Antibody Fv variants against ribosomal protein uS8

The starting design was an antibody Fv set against a patch of loops and helices on small ribosomal subunit protein uS8 from the Parcubacteria group. All structures and binding outcomes described here were computed, and none was measured.

Target sequence: MHDPIADMLISIKNAGNAGKSTAVVPFSKMKETIATVLFQNGFIASYAKKGKKVVKTLELGIAFDGKQPRVANVARVSKPSKRVYIKAAEIKLVKNGYGLLVLSTPKGVMTGAEARKAQVGGEALFKIW

Starting design: VH: QVQLVQSGAEVKKPGASVKVSCKAFGYTFDDYGMHWVRQAPGQGLEWVGWINPFDGDTRYAQKFQGRVTMTRDTSISTAYMELSRLRSDDTAVYYCARWYVDALIEALDYWGQGTMVTVSS VL: DIQMTQSPSSVSASVGDRVTIACQASQSILDKLNWYQQRPGKAPQLLIYKASNLYSGVPSRFSGSGSGTDFTLTINSLQPEDFATYYCQQNFTKRGTFGGGTKLEIK

The predicted pose of the binder on its target:
């Protein structure tokens, strides 16, 4: 089963574990939107759309907390084979707030905390911590 | 009422260890992180580390790596910080503080009263 | 690690004065900056979160501003209870790094 979001998340985790400063994935608007959320919450250090003409990539700066990668693990929630939707009231903190739940909602891609505040539910994309 | 109550003052000799406790009241202990911050006499605040009481995950400041251990007992809503191989420059007030998080706030919203640890010959 | 630099290290002022305290991060931390007040002999108390938002119960004479690397705390019309030490803290990396503090003393 092809899952570009899962591939992006695994690339970030693997690059961090290997001590690399960047991970490069194929570009998509969804991935760029996810990267914005991750950057705003300190899970990646930077992101940039790269490439020429028809071949575009998204270059992701890997965040480190001291010598350890900021991203310890990732968990895909909604998968292409089985979508998972949750209501605003059902949203829980990930790792007591040290991690992040990312959702796709009618108001955009956002964190679980943001979705609860906005009282919107959506597709639970993944957890990262 | 959220409250963090710490163990009493300690006097230790160089080379010894100290274990400070922080008991939480008025909230669900497992739902919020716990930070430890110290302050030497006349000095500023220095972050020591944090523990996630839910799963026991920790992060320590590099300066304390290898000398500090943070633990918790969720059955009594208590966090612990143990600092080993004490030196005179470890003399400080040690605070626990709750890491509060929601969509707007990410901050240390409630602090314990502090525990004075004195290291002297 | 991100370094947090506060200035000045101390300031003398009178009741009614306006005081501005600066905090600088060694790299961008977006708006992930908190301010704490510590009165003598007491534990610190949260004052401002997310650079500019007043914590519940904090008087409106306090304000915060800035983003990126440069931040300020402003106290308008100082009151006797405001003579304390003020600390900034970054939470961009979740390591809780504090600035060196600014002691506000009565003139």
């Amino acid at each position: 089963m092809h899952d570009p979001i899962a591939d992006m998340l695994i690339s970030i985790k693997n690059a961090g574990n290997a001590g690399k400063s960047t991970a490069v994935v194929p570009f998509s608007k969804m991935k760029e939107t996810i990267a914005t959320v991750l950057f705003q919450n300190g899970f990646i250090a930077s992101y940039a759309k790269k490439g020429k003409k028809v071949v575009k990539t998204l270059e992701l700066g890997i965040a480190f907390d001291g010598k350890q990668p900021r991203v310890a693990n990732v968990a895909r929630v909604s998968k292409p084979s089985k979508r998972v939707y949750i209501k605003a009231a059902e949203i829980k903190l990930v790792k007591n707030g040290y991690g992040l739940l990312v959702l796709s909602t009618p108001k955009g891609v956002m964190t679980g905390a943001e979705a609860r505040k906005a009282q919107v539910g959506g597709e639970a994309l993944f957890k990262i911590w | 009422q959220v409250q963090l109550v710490q163990s009493g003052a300690e006097v230790k000799k160089p080379g010894a260890s100290v274990k400070v406790s922080c008991k939480a009241f008025g909230y669900t202990f497992d739902d919020y992180g716990m930070h430890w911050v110290r302050q030497a006499p006349g000095q500023g605040l220095e972050w020591v580390g944090w523990i996630n009481p839910f799963d026991g995950d920790t992060r320590y400041a590099q300066k304390f790596q290898g000398r500090v251990t943070m633990t918790r007992d969720t059955s009594i809503s208590t966090a612990y910080m143990e600092l080993s191989r004490l030196r005179s420059d470890d003399t400080a007030v040690y605070y626990c503080a709750r890491w509060y998080v929601d969509a707007l706030i990410e901050a240390l919203d409630y602090w314990g009263q502090g525990t004075m640890v004195t290291v002297s010959s | 690690d991100i370094q947090m630099t506060q200035s000045p290290s101390s300031v003398s002022a009178s009741v009614g004065d306006r005081v501005t305290i600066a905090c600088q991060a060694s790299q961008s931390i977006l708006d992930k900056l908190n301010w704490y007040q510590q009165r003598p002999g007491k534990a610190p108390q949260l004052l401002i979160y997310k650079a500019s938002n007043l914590y519940s119960g904090v008087p409106s004479r306090f304000s915060g501003s800035g983003s990126g690397t440069d931040f300020t705390l402003t106290i308008n019309s100082l009151q006797p209870e405001d003579f304390a030490t003020y600390y900034c803290q970054q939470n961009f990396t979740k390591r809780g790094t504090f600035g060196g503090g600014t002691k506000l003393e009565i003139k």

Binder residues are marked HC (heavy chain) or LC (light chain) and numbered sequentially along each chain, without an antibody numbering scheme. Unmarked residues belong to the target.

The heavy chain lay along the target's L93 to Y98 loop. HC N52 and the backbone of HC D30 hydrogen-bonded to N96, HC D55 formed a salt bridge with K95, HC W50 rested on Y98, and HC V101 met L93 and G97. HC A103 and HC L104 leaned on the helix carrying K117. On the light chain, LC L30 covered F39 and Q40, LC F92 sat against G42, and LC R95 paired with D65.

Step 1 changed H to M at HC position 35 in CDR-H1 and A to I at HC position 103 in CDR-H3. The histidine had grazed Y98, and the alanine had rested on A113 and K117. The substitutions reduced predicted affinity. No reliable pose emerged, though a branched isoleucine may have been too bulky beside the target helix.

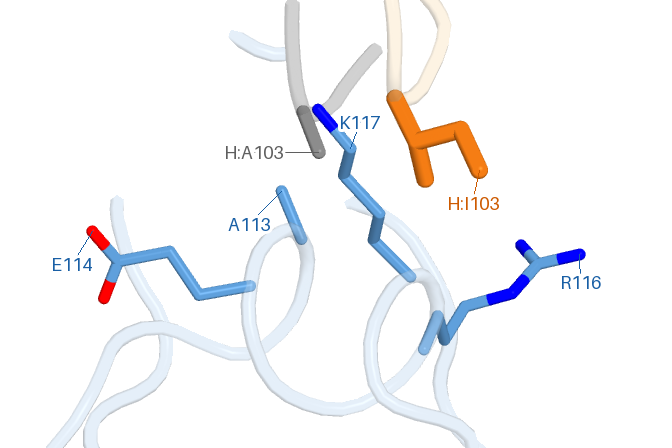
A to I at HC position 103 near A113, E114, R116 and K117, with the old side chain gray, the new one orange and target residues blue. The close-ups each come from a single predicted structure, whose polar contacts are dashed; only those that persist from model to model count as bonds in the text.

Step 2 changed F to Y at HC position 54 and D to Q at HC position 55, both in CDR-H2. The phenylalanine had brushed N96, and the aspartate had paired with K95. For this binder, the pair was predicted to hinder binding. The variant could not be placed with confidence, so contacts offered no explanation.

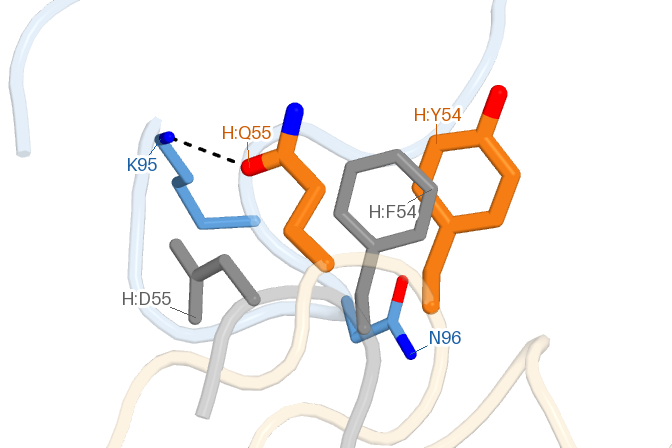
F to Y at HC position 54 and D to Q at HC position 55, with target K95 and N96.

Step 3 changed W to F at HC position 99 in CDR-H3 and K to L at LC position 94 in CDR-L3. The old residues had only skimmed Y98 and R70, respectively. Relative to the current lead, still the starting design, the changes seemed to disfavor the modelled complex. The pose was uncertain and the cause unresolved.

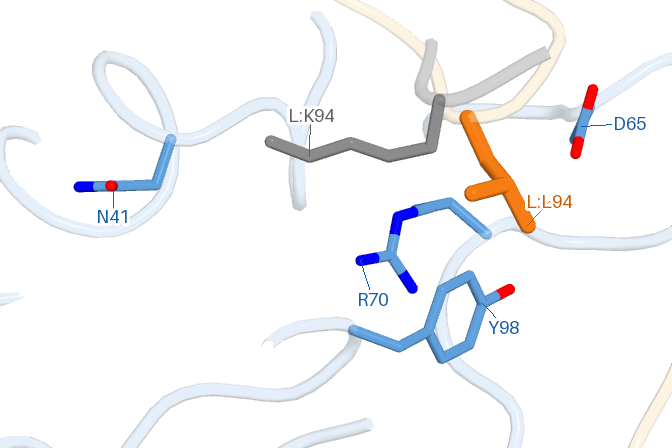
K to L at LC position 94, with target N41, D65, R70 and Y98.

Step 4 changed F to D at HC position 54, at the edge of N96, and A to G at HC position 103, where the methyl group had met A113 and K117. The variant was predicted to outperform the current lead and replaced it. The aspartate stayed marginal, the glycine just reached A113 and E114, and HC D102 gained a salt bridge with K117. Glycine may have let CDR-H3 settle into that pairing, although either substitution could have contributed.

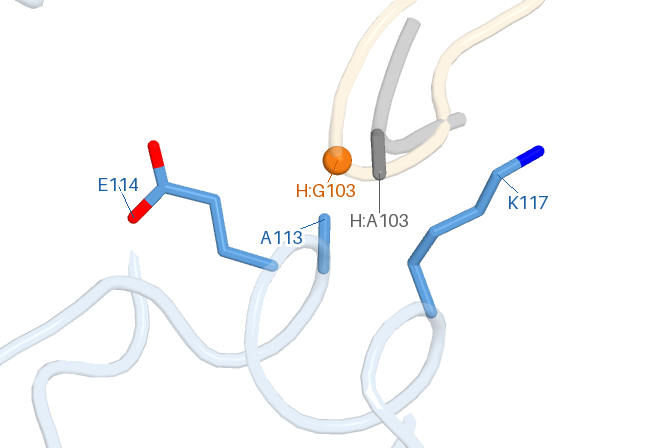
A to G at HC position 103, with target A113, E114 and K117.

Step 5 changed P to T at HC position 53 in CDR-H2 and K to P at LC position 94. The heavy-chain proline had grazed N96, and the lysine now lay on Y98. The computed outcome was strongly positive for binding, and both substitutions were carried forward.

HC T53 hydrogen-bonded to N96 through its backbone and side chain, while LC P94 fitted against R70 and Y98. The HC D31 backbone also bonded to N96 and HC Y32 reached L93, though HC N52 lost its hydrogen bond to N96. Threonine offers an amide hydrogen and a hydroxyl that proline lacks, and the new proline may have stiffened CDR-L3 while removing a positive charge near R70. Their shares of the gain were not separated.

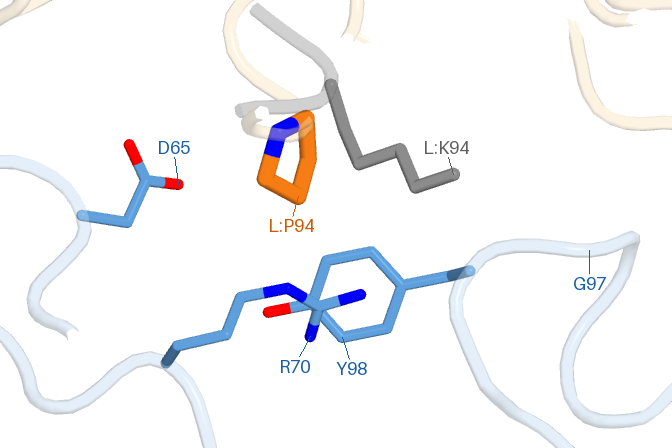
K to P at LC position 94, with target D65, R70, G97 and Y98.

Step 6 changed T to R at HC position 53 and P to A at LC position 94, replacing a hydrogen-bond partner of N96 and the ring against R70 and Y98. Predicted affinity decreased sharply from that of the current lead. No dependable pose was obtained, but the drop suggested that the threonine, the proline or both mattered.

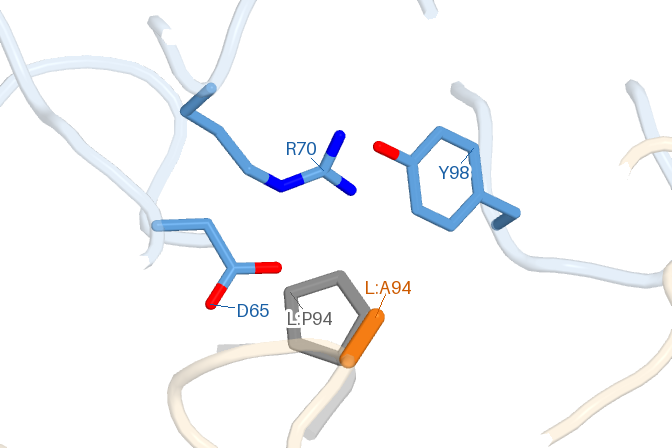
P to A at LC position 94, laid onto the earlier design's pose, with target D65, R70 and Y98.

Step 7 changed D to I at HC position 31 in CDR-H1 and R to Q at LC position 95 in CDR-L3. The aspartate's backbone had bonded to N96, and the arginine had rested on D65. The substitutions were about neutral for predicted affinity and were not kept. HC I31 retained the bond, plausibly because it needed only the main chain. LC Q95 hardly reached D65, and HC N52 left K95, but new packing elsewhere on G97, N41 and D65 may have compensated.

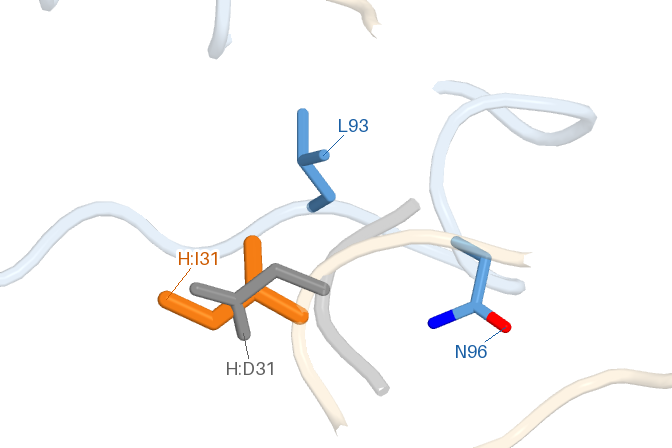
D to I at HC position 31, with target L93 and N96.

Step 8 changed D to Y at HC position 55, the partner of K95, and F to Y at LC position 92, which lay on G42 from CDR-L3. For this binder, the pair was computed to be roughly binding-neutral, and the current lead stayed. HC Y55 held no lasting contact and HC N52 slipped off N96, while LC Y92 kept G42 and hydrogen-bonded to the F39 backbone. The added hydroxyl may have offset the lost salt bridge, or neither mattered much.

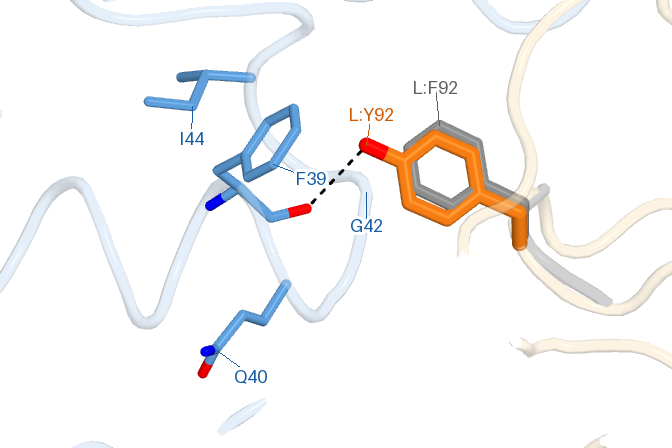
F to Y at LC position 92, with target F39, Q40, G42 and I44.

Step 9 changed R to P at HC position 59 in CDR-H2 and T to I at LC position 93 in CDR-L3. The arginine had bridged to D65 and hydrogen-bonded to Y98, while the threonine had brushed F64 and D65. The changes seemed to leave predicted complex formation unaffected and were not adopted. HC P59 made no stable contact, but LC I93 settled on D65 and LC K32 on N41, perhaps balancing the loss.

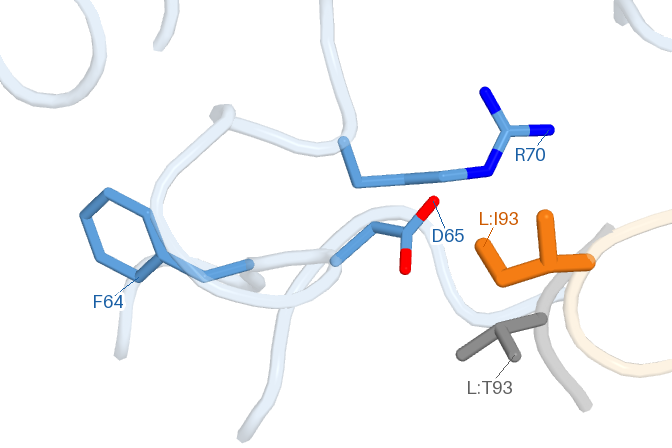
T to I at LC position 93, with target F64, D65 and R70.

Step 10 changed D to N at HC position 54, beside N96, and K to Y at LC position 32 in CDR-L1, where lysine had hydrogen-bonded to the Q40 backbone. The current lead was predicted to remain much the better binder. The variant had no trustworthy pose. A rigid ring may have fitted poorly where the flexible lysine reached a carbonyl, but the heavy-chain substitution could not be ruled out.

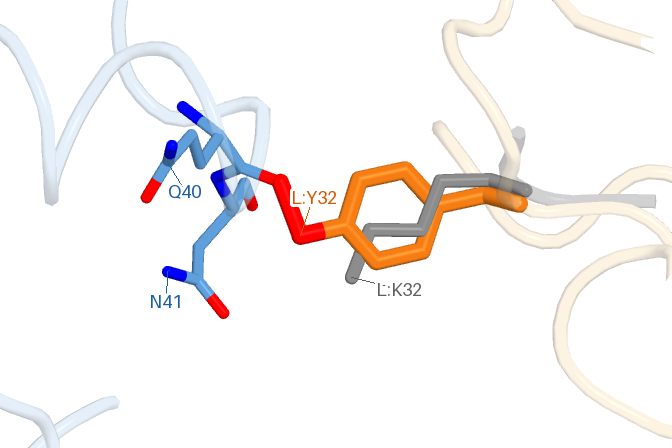
K to Y at LC position 32, with target Q40 and N41.

Step 11 changed F to N at LC position 92, which covered G42, and P to Y at LC position 94, which met R70 and Y98. Against the current lead, the computed outcome was negative for binding. LC N92 only grazed D65, and LC Y94 kept Y98 without R70. Thinner packing across CDR-L3 was a likely cause.

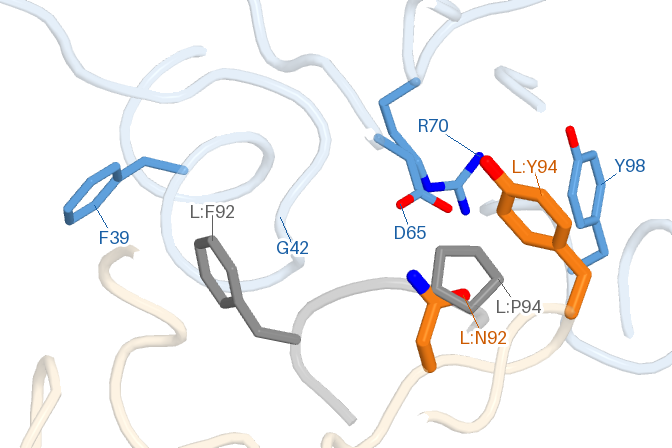
F to N at LC position 92 and P to Y at LC position 94, with target F39, G42, D65, R70 and Y98.

Step 12 changed F to L at LC position 92, on G42, and T to R at LC position 93, in faint contact with F64 and D65. Predicted affinity increased, and the variant became the current lead. LC L92 preserved the G42 contact, and LC R93 hydrogen-bonded to the backbones of G42 and F64. Arginine's length probably brought its donors to carbonyls beyond threonine's reach, although its effect was not isolated from leucine's.

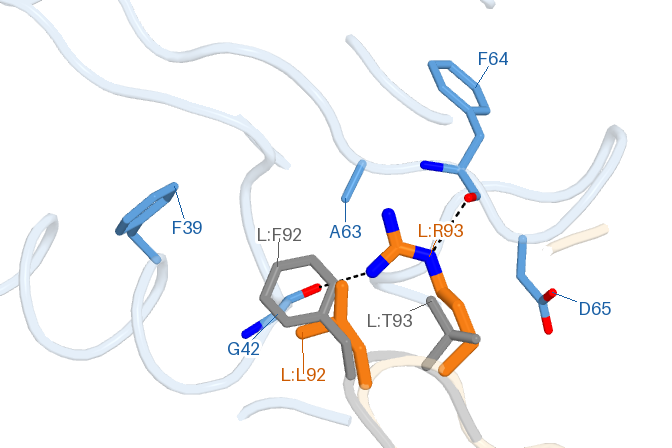
F to L at LC position 92 and T to R at LC position 93, with target F39, G42, A63, F64 and D65.

Step 13 changed G to F at HC position 103, which skirted A113 and E114, and P to R at LC position 94, which lay against R70 and Y98. The substitutions greatly reduced predicted affinity. HC F103 leaned on K117, but the HC D102 salt bridge and the contact of HC Y32 with L93 disappeared. LC R94 kept Y98 and bonded to N41 and the G97 backbone, yet brought its positive charge close to R70. Repulsion and crowding at the helix probably outweighed the new contacts, including those of LC R93 with A63 and R70.

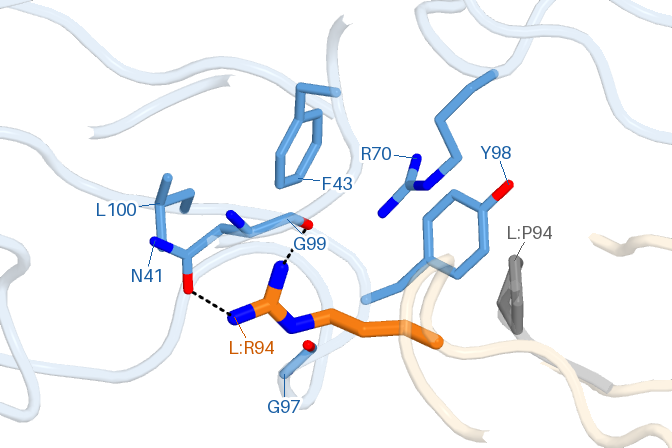
P to R at LC position 94, with target N41, F43, R70, G97, Y98, G99 and L100.

Step 14 changed N to E at HC position 52 in CDR-H2, which rested on N96, and R to H at LC position 93, which bonded to G42 and F64. For this binder, the pair hindered modelled binding. HC E52 and HC D57 formed salt bridges with K95, while LC H93 scarcely reached F64 and D65. The added charge pairing apparently did not repay the lost backbone bonds.

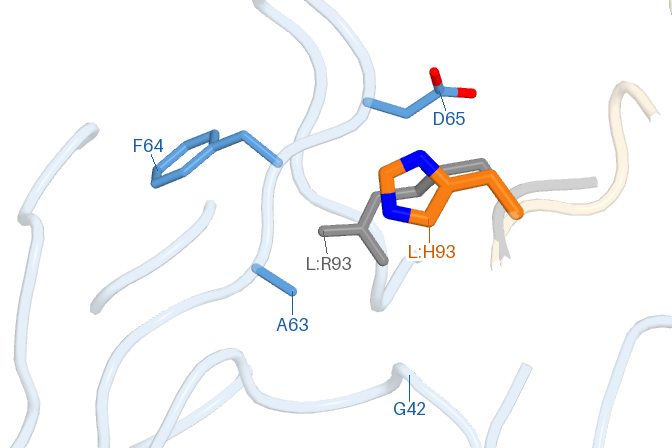
R to H at LC position 93, with target G42, A63, F64 and D65.

Step 15 changed D to V at HC position 31, whose backbone held N96, and R to S at LC position 93, the partner of G42 and F64. Relative to the current lead, the changes were predicted to disfavor complex formation. HC V31 kept its bond, and LC S93 bonded to D65 and touched R70. The heavy chain gained contacts with K95, G97 and Y98, but LC L30 left Q40 and LC L92 left G42. Serine was probably too short to secure that edge.

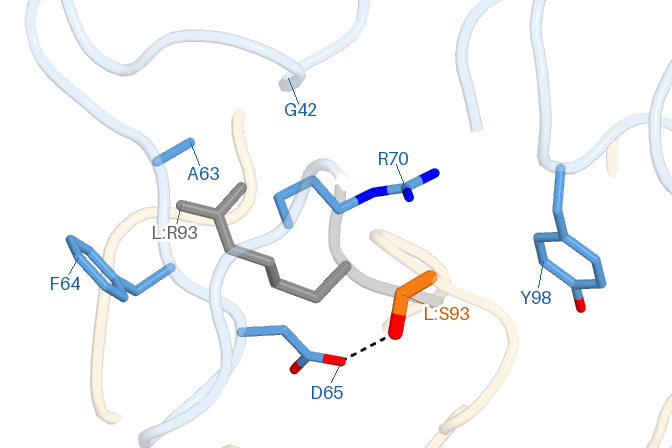
R to S at LC position 93, with target G42, A63, F64, D65, R70 and Y98.

Step 16 changed D to A at HC position 57 in CDR-H2, which had no persistent contact, and V to I at HC position 101 in CDR-H3, which sat on L93. The current lead was expected to remain the better binder. HC A57 stayed clear of the target, and HC I101 met both L93 and G97. These contacts did not explain the decline.

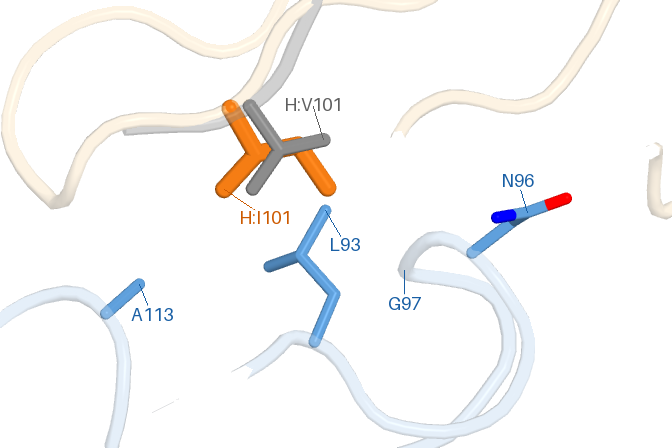
V to I at HC position 101, with target L93, N96, G97 and A113.

Step 17 changed D to R at HC position 54, on the fringe of N96, and R to L at LC position 95, which formed a salt bridge with D65. The computed outcome was essentially flat, and the current lead stayed. HC R54 remained peripheral, and LC L95 lost hold of D65. An unfavorable approach between framework residue LC D1 and target D65 also vanished, possibly cancelling that cost.

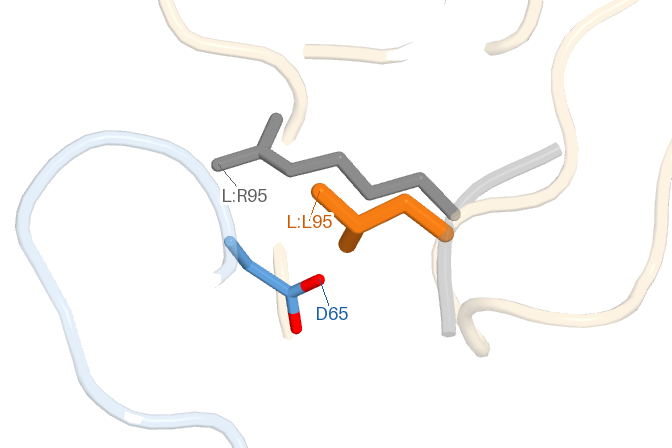
R to L at LC position 95, with target D65.

The best design overall came from step 12 and was predicted to bind far better than the start, with a confidently modelled interface. It carried HC D54, HC T53, HC G103, LC L92, LC R93 and LC P94, accumulated in steps 4, 5 and 12.

Final design: VH: QVQLVQSGAEVKKPGASVKVSCKAFGYTFDDYGMHWVRQAPGQGLEWVGWINTDDGDTRYAQKFQGRVTMTRDTSISTAYMELSRLRSDDTAVYYCARWYVDGLIEALDYWGQGTMVTVSS VL: DIQMTQSPSSVSASVGDRVTIACQASQSILDKLNWYQQRPGKAPQLLIYKASNLYSGVPSRFSGSGSGTDFTLTINSLQPEDFATYYCQQNLRPRGTFGGGTKLEIK

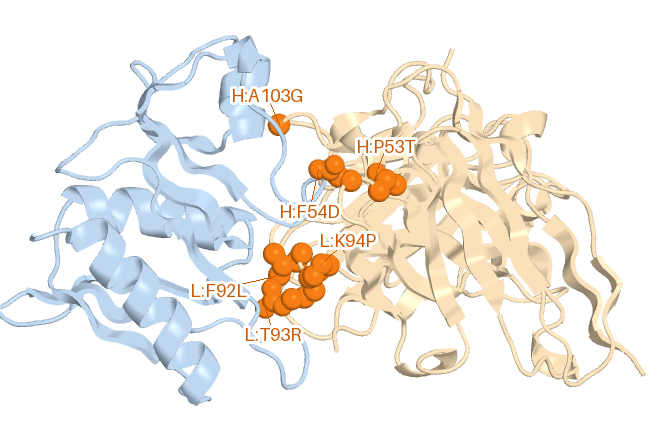
The whole final complex, with the target pale blue, the binder pale orange and side chains that differ from the start as orange spheres.

Because substitutions came in pairs, preferences at single positions remained inferences. On the heavy chain, the predictions favored backbone hydrogen bonds to N96 from HC positions 30, 31 and 53, with a small polar threonine at the last. Around them, HC W50 covered Y98, HC Y32 and HC V101 covered L93, and HC D55 paired with K95. At the helix, they favored glycine at HC position 103 beside an acidic HC D102 facing K117. On the light chain, they favored a hydrophobic or aromatic side chain at LC position 92 against G42, a long donor such as arginine at LC position 93 for the G42 and F64 backbones, and proline at LC position 94 against R70 and Y98.

The predictions argued against bulk at HC position 103, histidine or serine in place of LC R93, and replacing LC P94, particularly with a positive charge near R70. Less certainly, they argued against giving up LC K32. Individual salt bridges to D65 could be traded away, and extra ones to K95 did not ensure a gain. The designs predicted to suit this target best combined close packing with hydrogen bonds to N96 and to its exposed backbone.